Q: What is the target?

A: It is a cyanovirin-N domain-containing protein from the Aspergillaceae.

Q: The target sequence is: MNATNGLYIEQHPCDTYLVGFCQRREGGWNKSKLRLDSCLGDNGGRFEWGGTEFTEQASNIKFNPEEGAGRNPILRADLRDSAGNYLRNRDVNLAERINNYDGDLQFHW

The starting 65-residue minibinder is: QKKRAAKSGALERLLDEAENKLGQFLNEEEISEVAQKRQELSEEEFAEWLKEQMAKKGLKFKKAD

Predicted structure:
């Protein structure tokens, strides 16, 4: 996730936001928030890009802004499958489809 | 859910705006410190710390003025 710093999540009852400082093309740092439920869903207990409203299907939501050697922003949660059972410790690398566009966090395909 | 939650939301927005204003004058290391302090300190403690950082850059941090 290019030119970002200080990433964290803000949790609300039905919403999870990715928050951080994103550098603009002209310089300076913009504090940006992206509602992850606008671009992430729960498909049978797996995070799904292009889906929506994963938070209502999730518990134990966690975030590591710099995980592993790649320093990836990893979102984790237990996600409900089609039978209603929680599959534990599912994950997704937010850098797969989210980037900084001129100071704003945005979902992209 | 409570009056506290609504008041906390107002302070949160004020802090976000102040961080955004300050961010125009910070390098990457200074941004890292702001982000760390926001998560480390209570909202009230962070507001006081941020006010000090803004003063160092010649900026005012006020709710009303």
């Amino acid at each position: 996730m290019n030119a970002t710093n200080g990433l964290y999540i803000e949790q609300h009852p039905c919403d999870t936001y990715l928050v951080g400082f994103c550098q603009r093309r002209e310089g300076g740092w913009n504090k940006s928030k992206l509602r992850l439920d606008s671009c992430l869903g729960d498909n049978g207990g797996r995070f799904e890009w292009g889906g929506t409203e994963f938070t209502e299907q999730a518990s134990n939501i966690k975030f590591n802004p710099e995980e592993g050697a790649g320093r990836n922003p990893i979102l984790r949660a237990d996600l409900r499958d089609s039978a209603g059972n929680y599959l534990r410790n599912r994950d997704v690398n937010l850098a797969e489809r989210i980037n900084n566009y001129d100071g704003d966090l945005q979902f992209h395909w | 859910q409570k009056k506290r939650a609504a008041k906390s939301g107002a302070l949160e927005r004020l802090l976000d705006e102040a961080e955004n204003k300050l961010g125009q004058f910070l390098n990457e290391e200074e941004i890292s410190e702001v982000a760390q302090k926001r998560q480390e300190l209570s909202e009230e403690e962070f507001a006081e710390w941020l006010k000090e950082q803004m003063a160092k850059k010649g900026l005012k941090f006020k709710k009303a003025d």

Where do they meet?

A: Two binder helices lie against the target's strands, around its aromatic Tyr8, Phe21 and Trp29 and its positively charged Lys31. All structures and binding outcomes here are computer predictions, not measurements.

Q: In the binder's first helix, Gly23 makes a backbone hydrogen bond with target Trp29. Would you expect glycine 23 to isoleucine to destabilise the complex?

A: No, the complex is likely stabilised. The binder shifts, and Ile23 rests against target Phe21, Trp29 and Asn30, probably burying surface that glycine cannot cover. This design becomes the template, the best so far, on which further substitutions are made.

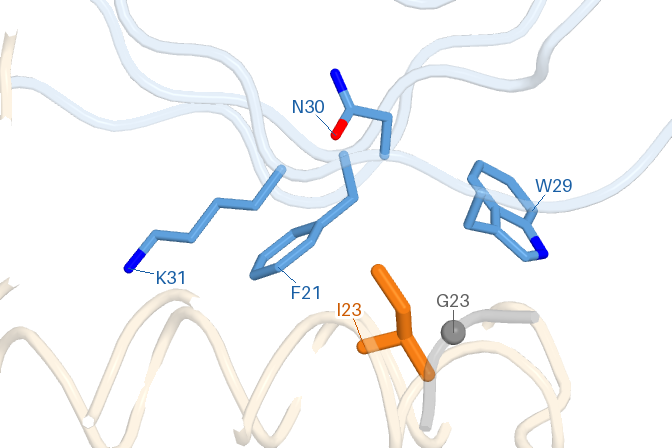
Glycine 23 to isoleucine, with the old residue gray, the new orange, and target Phe21, Trp29, Asn30 and Lys31 blue. Dashes in these pictures mark polar contacts in a single prediction; some don't hold up in repeat predictions, and the text doesn't count them.

Q: In the second helix, Ala35 touches target Gly6 and Tyr8. Should alanine 35 to leucine go into affinity maturation?

A: No; it is predicted to undermine binding severely. The binder can no longer be placed reliably, perhaps because leucine is too large for the space.

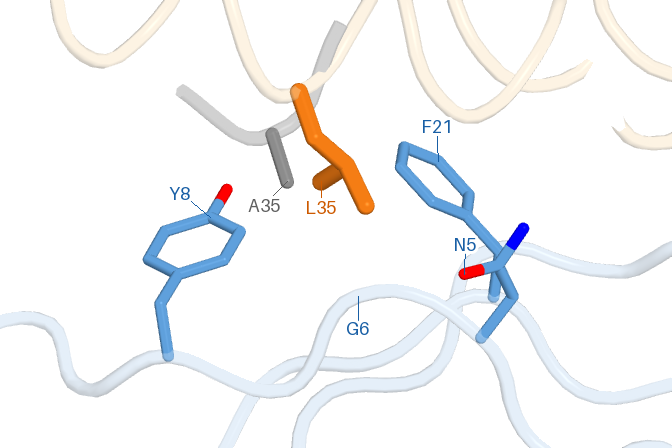
Alanine 35 to leucine, with target Asn5, Gly6, Tyr8 and Phe21.

Q: Binder Asn20 hydrogen-bonds to the backbone of target Lys31, Ser32 bonds to target Asn5, and Arg38 sits near that lysine's like charge. True or false: with asparagine 20 to glutamine, serine 32 to lysine and arginine 38 to isoleucine, binding falls below the template's.

A: False; predicted binding is far better, and all three enter the template. In a shifted pose, Gln20 bonds to the backbone of target Trp29, Lys32 forms a salt bridge with target Glu66, and Ile38 meets target Tyr8. Charge pairing and relief of repulsion may both help, but no substitution can be credited alone.

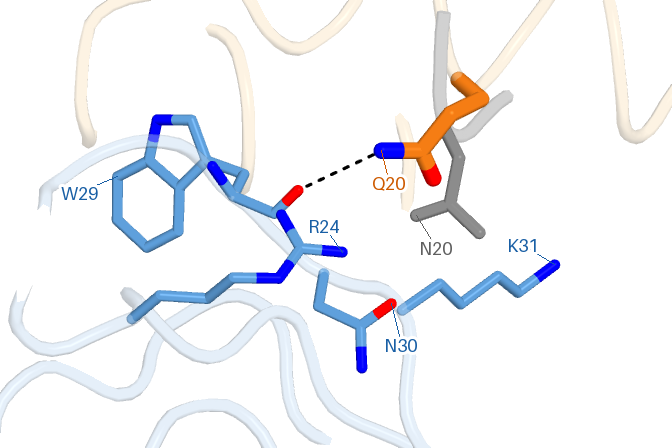
Asparagine 20 to glutamine, with target Arg24, Trp29, Asn30 and Lys31.

Q: Binder Glu19 touches target Phe21 and forms a salt bridge with target Lys31, while Leu26, between the helices, bonds through its backbone to target Trp29. Does glutamate 19 to glutamine with leucine 26 to alanine reduce affinity?

A: Yes, predicted affinity drops sharply. Gln19 hydrogen-bonds to target Lys31, and Ala26 keeps the backbone bond. Losing the charge pair, leucine's bulk or both could be responsible.

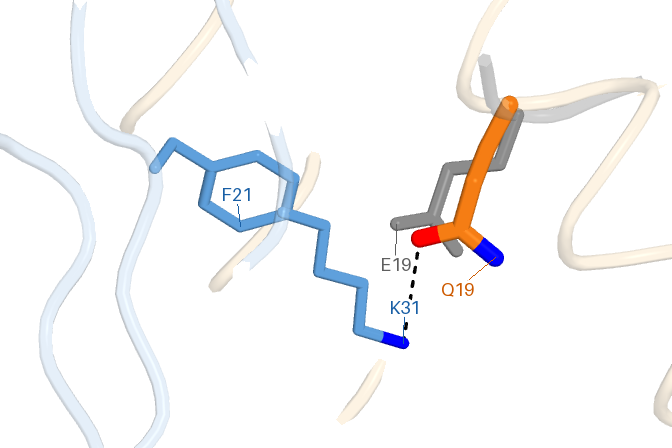
Glutamate 19 to glutamine, with target Phe21 and Lys31.

Q: Asp16, in the first helix, has no lasting target contact in the template. Would you expect aspartate 16 to glutamate to destabilise the complex?

A: No, stability likely stays about the same. Glutamate keeps the charge and also finds no steady partner, so the template retains aspartate.

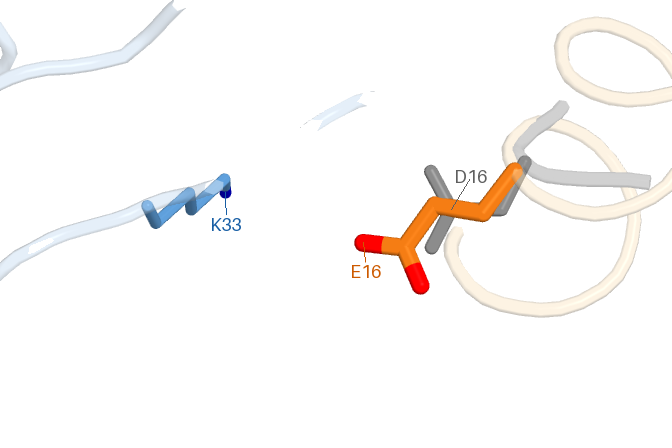
Aspartate 16 to glutamate, with target Lys33.

Q: Binder Ile31 lies against target Asn5, Phe21 and Trp29, Lys32 pairs with target Glu66, and Ile38 touches target Tyr8. Should isoleucine 31 to phenylalanine, lysine 32 to tyrosine and isoleucine 38 to glutamine go into affinity maturation?

A: They are optional; predicted binding is little affected, and the template stays. Phe31 keeps the same partners, Tyr32 trades the salt bridge for packing and a hydrogen bond to target Glu66, and Gln38 adds a bond to target Lys31. Gains and losses may cancel.

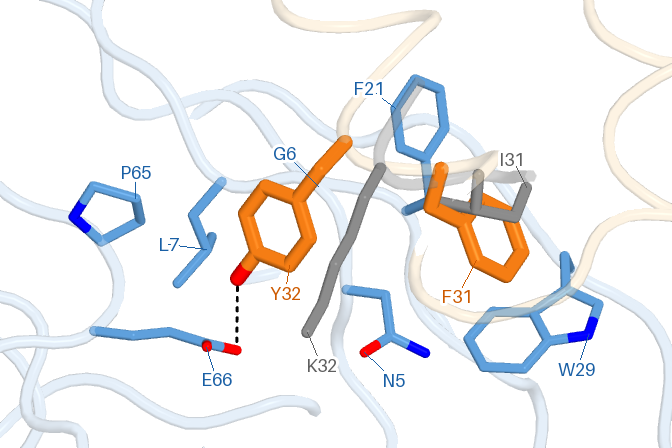
Lysine 32 to tyrosine and isoleucine 31 to phenylalanine, with target Asn5, Phe21, Trp29 and Glu66.

Q: Binder Glu19 pairs with target Lys31, and Ile38 rests on target Tyr8. True or false: with glutamate 19 to isoleucine and isoleucine 38 to lysine, the design no longer matches the template.

A: True, it is predicted to bind less well. Ile19 still touches target Phe21 but loses the salt bridge, while Lys38 gains one with target Glu10. The new pairing may not make up for the old, though neither substitution is tested alone.

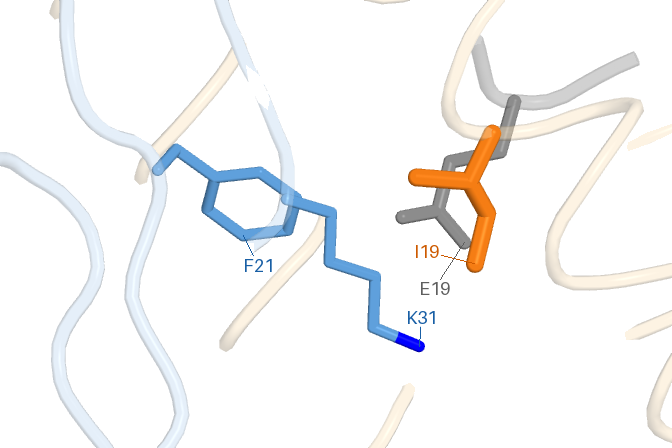
Glutamate 19 to isoleucine, with target Phe21 and Lys31.

Q: Binder Ile23 sits against target Phe21 and Trp29. Does isoleucine 23 to leucine reduce affinity?

A: Yes, modelled affinity decreases. Leucine touches the same rings, but binder Leu26 loses its backbone bond to target Trp29. Isoleucine, branching nearer the backbone, may fit this surface better.

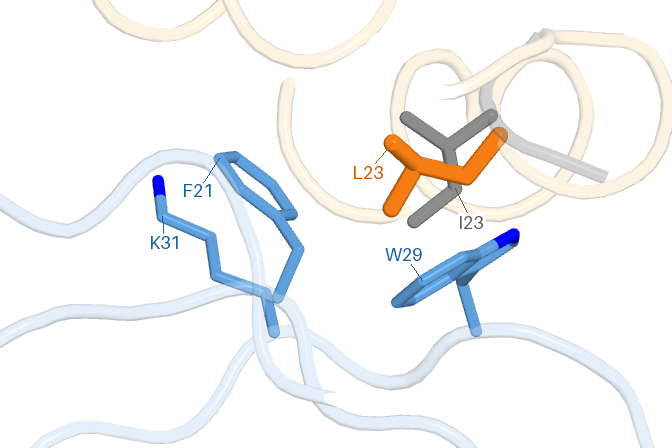
Isoleucine 23 to leucine, with target Phe21, Trp29 and Lys31.

Q: Glu28, in the second helix, touches target Asn5 and Trp29. Would you expect glutamate 28 to asparagine, together with isoleucine 23 to leucine at those same rings, to destabilise the complex?

A: Yes, it is likely destabilised relative to the template. Asn28 adds a hydrogen bond to target Asn5 but leaves target Trp29, and binder Leu26 again loses its bond. Leucine at 23 could account for the decline, as it is unfavourable alone.

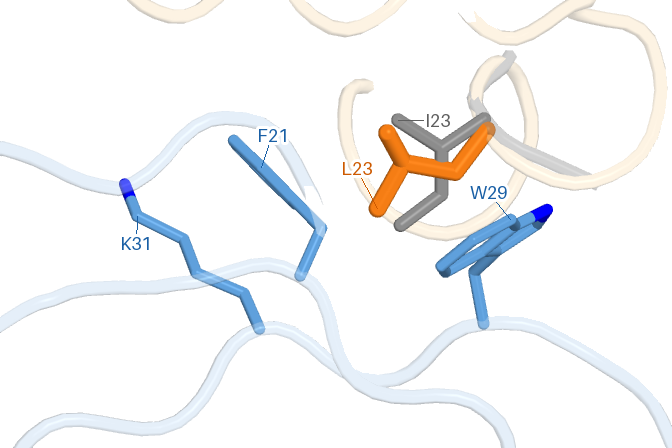
Isoleucine 23 to leucine in the paired design, with target Phe21, Trp29 and Lys31.

Q: Binder Ile23 covers target Phe21 and Trp29, Lys32 pairs with target Glu66, and Ala35 meets target Gly6 and Tyr8. Should isoleucine 23 to tryptophan, lysine 32 to tyrosine and alanine 35 to valine go into affinity maturation?

A: No; they are expected to undermine binding greatly, and no dependable bound arrangement emerges. Crowding at 23 or 35 is plausible, since an earlier combination tolerates Tyr32.

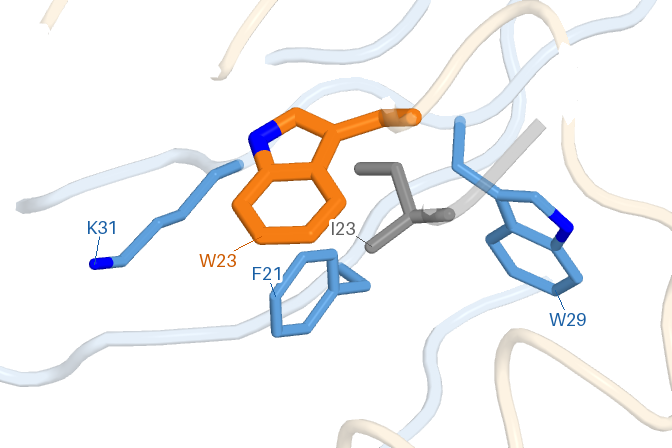
Isoleucine 23 to tryptophan, with target Phe21, Trp29 and Lys31.

Q: Lys3 and Arg4, in the binder's N-terminal loop, have no stable target partners. True or false: lysine 3 to histidine with arginine 4 to tyrosine leaves binding weaker than the template's.

A: False; predicted binding improves, and both join the template. His3 hydrogen-bonds to target Gln11, while Tyr4 pairs backbones with that glutamine and leans on target His12. Binder Gln1 also reaches target Ile9, Gln11 and Ile61. The loop seems to settle along a target strand, extending the interface.

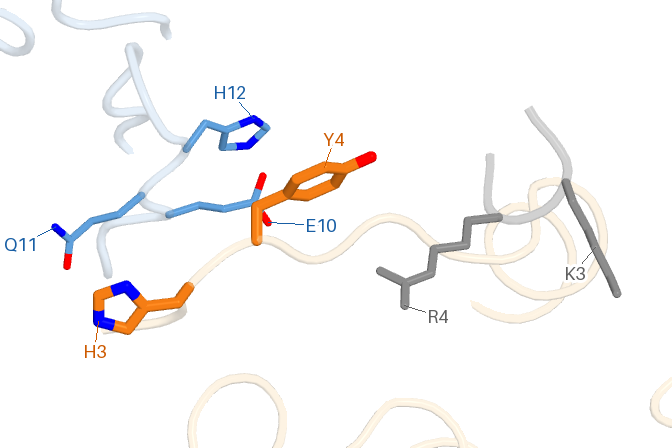
Lysine 3 to histidine and arginine 4 to tyrosine, with target Glu10, Gln11 and His12 and the old binder overlaid on the new pose.

Q: With binder Tyr4 now against target Gln11 and His12, does tyrosine 4 to glutamine reduce affinity?

A: Yes, computed affinity falls. Gln4 finds no steady partner, and binder Gln1 loses its hold too. This suggests the ring helps anchor the whole terminus.

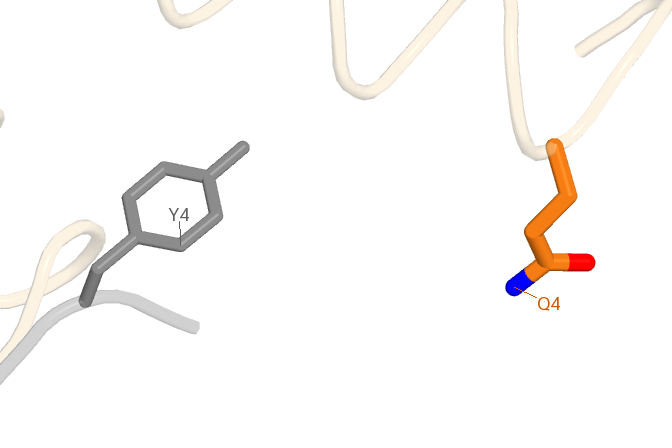
Tyrosine 4 to glutamine, with the old binder overlaid on the new pose.

Q: Binder Glu19 contacts target Phe21 and Lys31, and Ala35 touches target Gly6. Would you expect glutamate 19 to methionine with alanine 35 to methionine to destabilise the complex?

A: Yes, it is likely destabilised severely, with no trustworthy placement of the binder. Crowding at 35 would fit the leucine and valine designs, though removing the charge at 19 may contribute.

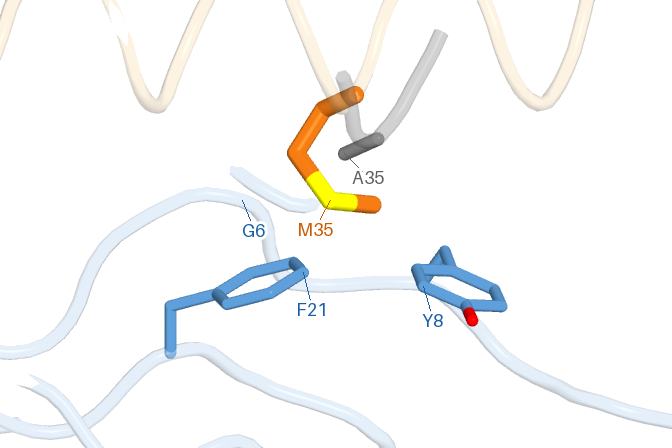
Alanine 35 to methionine, with target Gly6, Tyr8 and Phe21.

Q: Binder Lys32 pairs with target Glu66, close to the like charge of target Arg71. Should lysine 32 to arginine go into affinity maturation?

A: It is optional; predicted binding is about the same, so lysine stays. Arg32 keeps the salt bridge and hydrogen-bonds to target Asn5, apparently for little net gain.

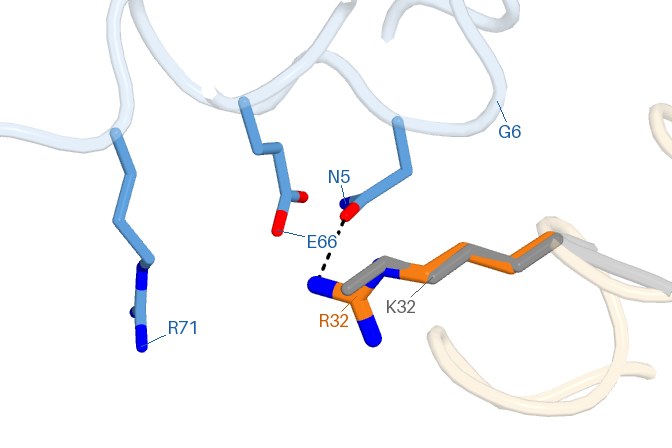
Lysine 32 to arginine, with target Asn5, Gly6, Glu66 and Arg71.

Q: Gln24, in the first helix, and the backbone of binder Leu26 both hydrogen-bond to target Trp29. True or false: with glutamine 24 to tyrosine and leucine 26 to alanine, the design falls short of the template.

A: True, it is predicted to bind far less well. Tyr24 touches target Gly28, and both new residues bond to target Trp29 through their backbones, but the pose shifts and binder Gln1 lets go. Leucine's side chain may support the loop between the helices, although tyrosine could also be disruptive.

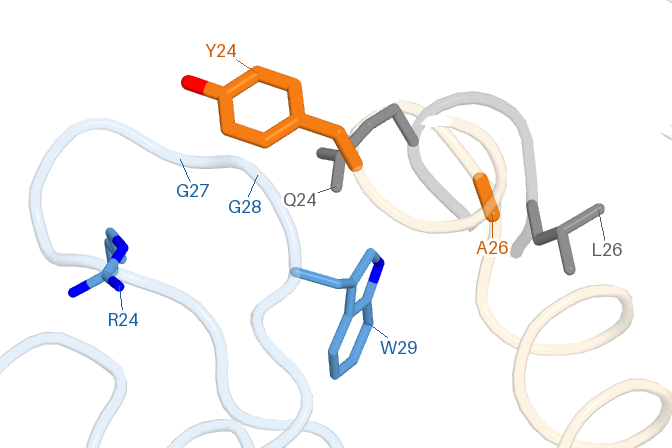
Glutamine 24 to tyrosine and leucine 26 to alanine, with target Arg24, Gly27, Gly28 and Trp29.

Q: Binder Lys2 touches target Tyr8, pairs backbones with target Ile9 and Gln11, and forms a salt bridge with target Glu10. Binder Gln20 and Leu26 bond to target Trp29. Do lysine 2 to methionine, glutamine 20 to asparagine and leucine 26 to isoleucine reduce affinity?

A: Yes, predicted affinity decreases greatly. Met2 and Ile26 lack steady contacts, Asn20 bonds to the backbone of target Lys31 instead, and binder Gln1 detaches. Release of the terminus is a plausible cause, but the three effects cannot be separated.

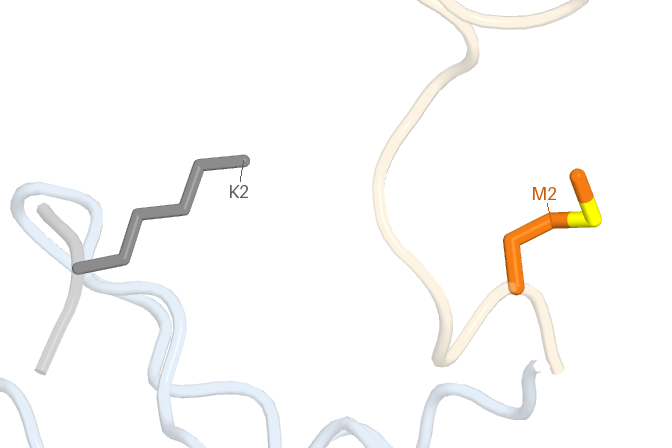
Lysine 2 to methionine, with the old binder overlaid on the new pose.

Q: Which design is best overall?

A: The template carrying His3, Tyr4, Gln20, Ile23, Lys32 and Ile38 is predicted to bind far better than the start, with a confidently modelled interface. Its sequence is: QKHYAAKSGALERLLDEAEQKLIQFLNEEEIKEVAQKIQELSEEEFAEWLKEQMAKKGLKFKKAD

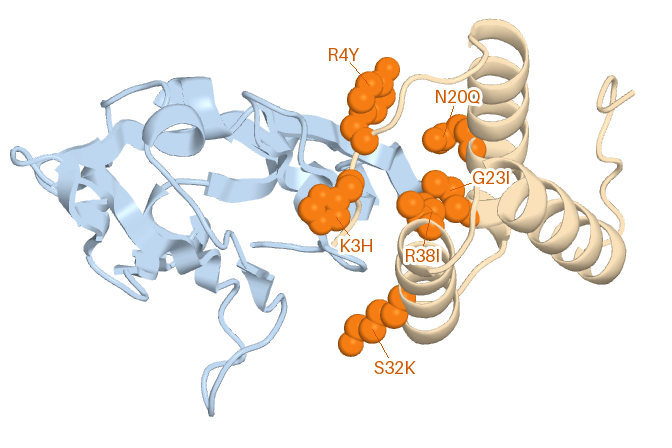
The final complex, with the target pale blue, the binder pale orange and side chains that differ from the start as orange spheres.

Q: What does this target want from a binder?

A: The predictions favour hydrophobic cover for target Phe21 and Trp29 from binder positions 23 and 31, with isoleucine preferred to glycine or leucine at 23. They also favour a small alanine at 35, facing target Gly6, and tyrosine at 4, against target His12.

Less certainly, because the evidence comes from combined substitutions, they favour Glu19 opposite target Lys31, Lys2 and His3 along target Glu10 and Gln11, Gln20 and Gln24 bonding to the backbone of target Trp29, leucine at 26, and an uncharged residue at 38 against target Tyr8. Position 32, facing target Glu66, accepts lysine or arginine, and tyrosine in one combination.

The changes to avoid are enlarging Ala35, removing the charge at 19 and replacing Leu26, since every design that does so is predicted to bind less well.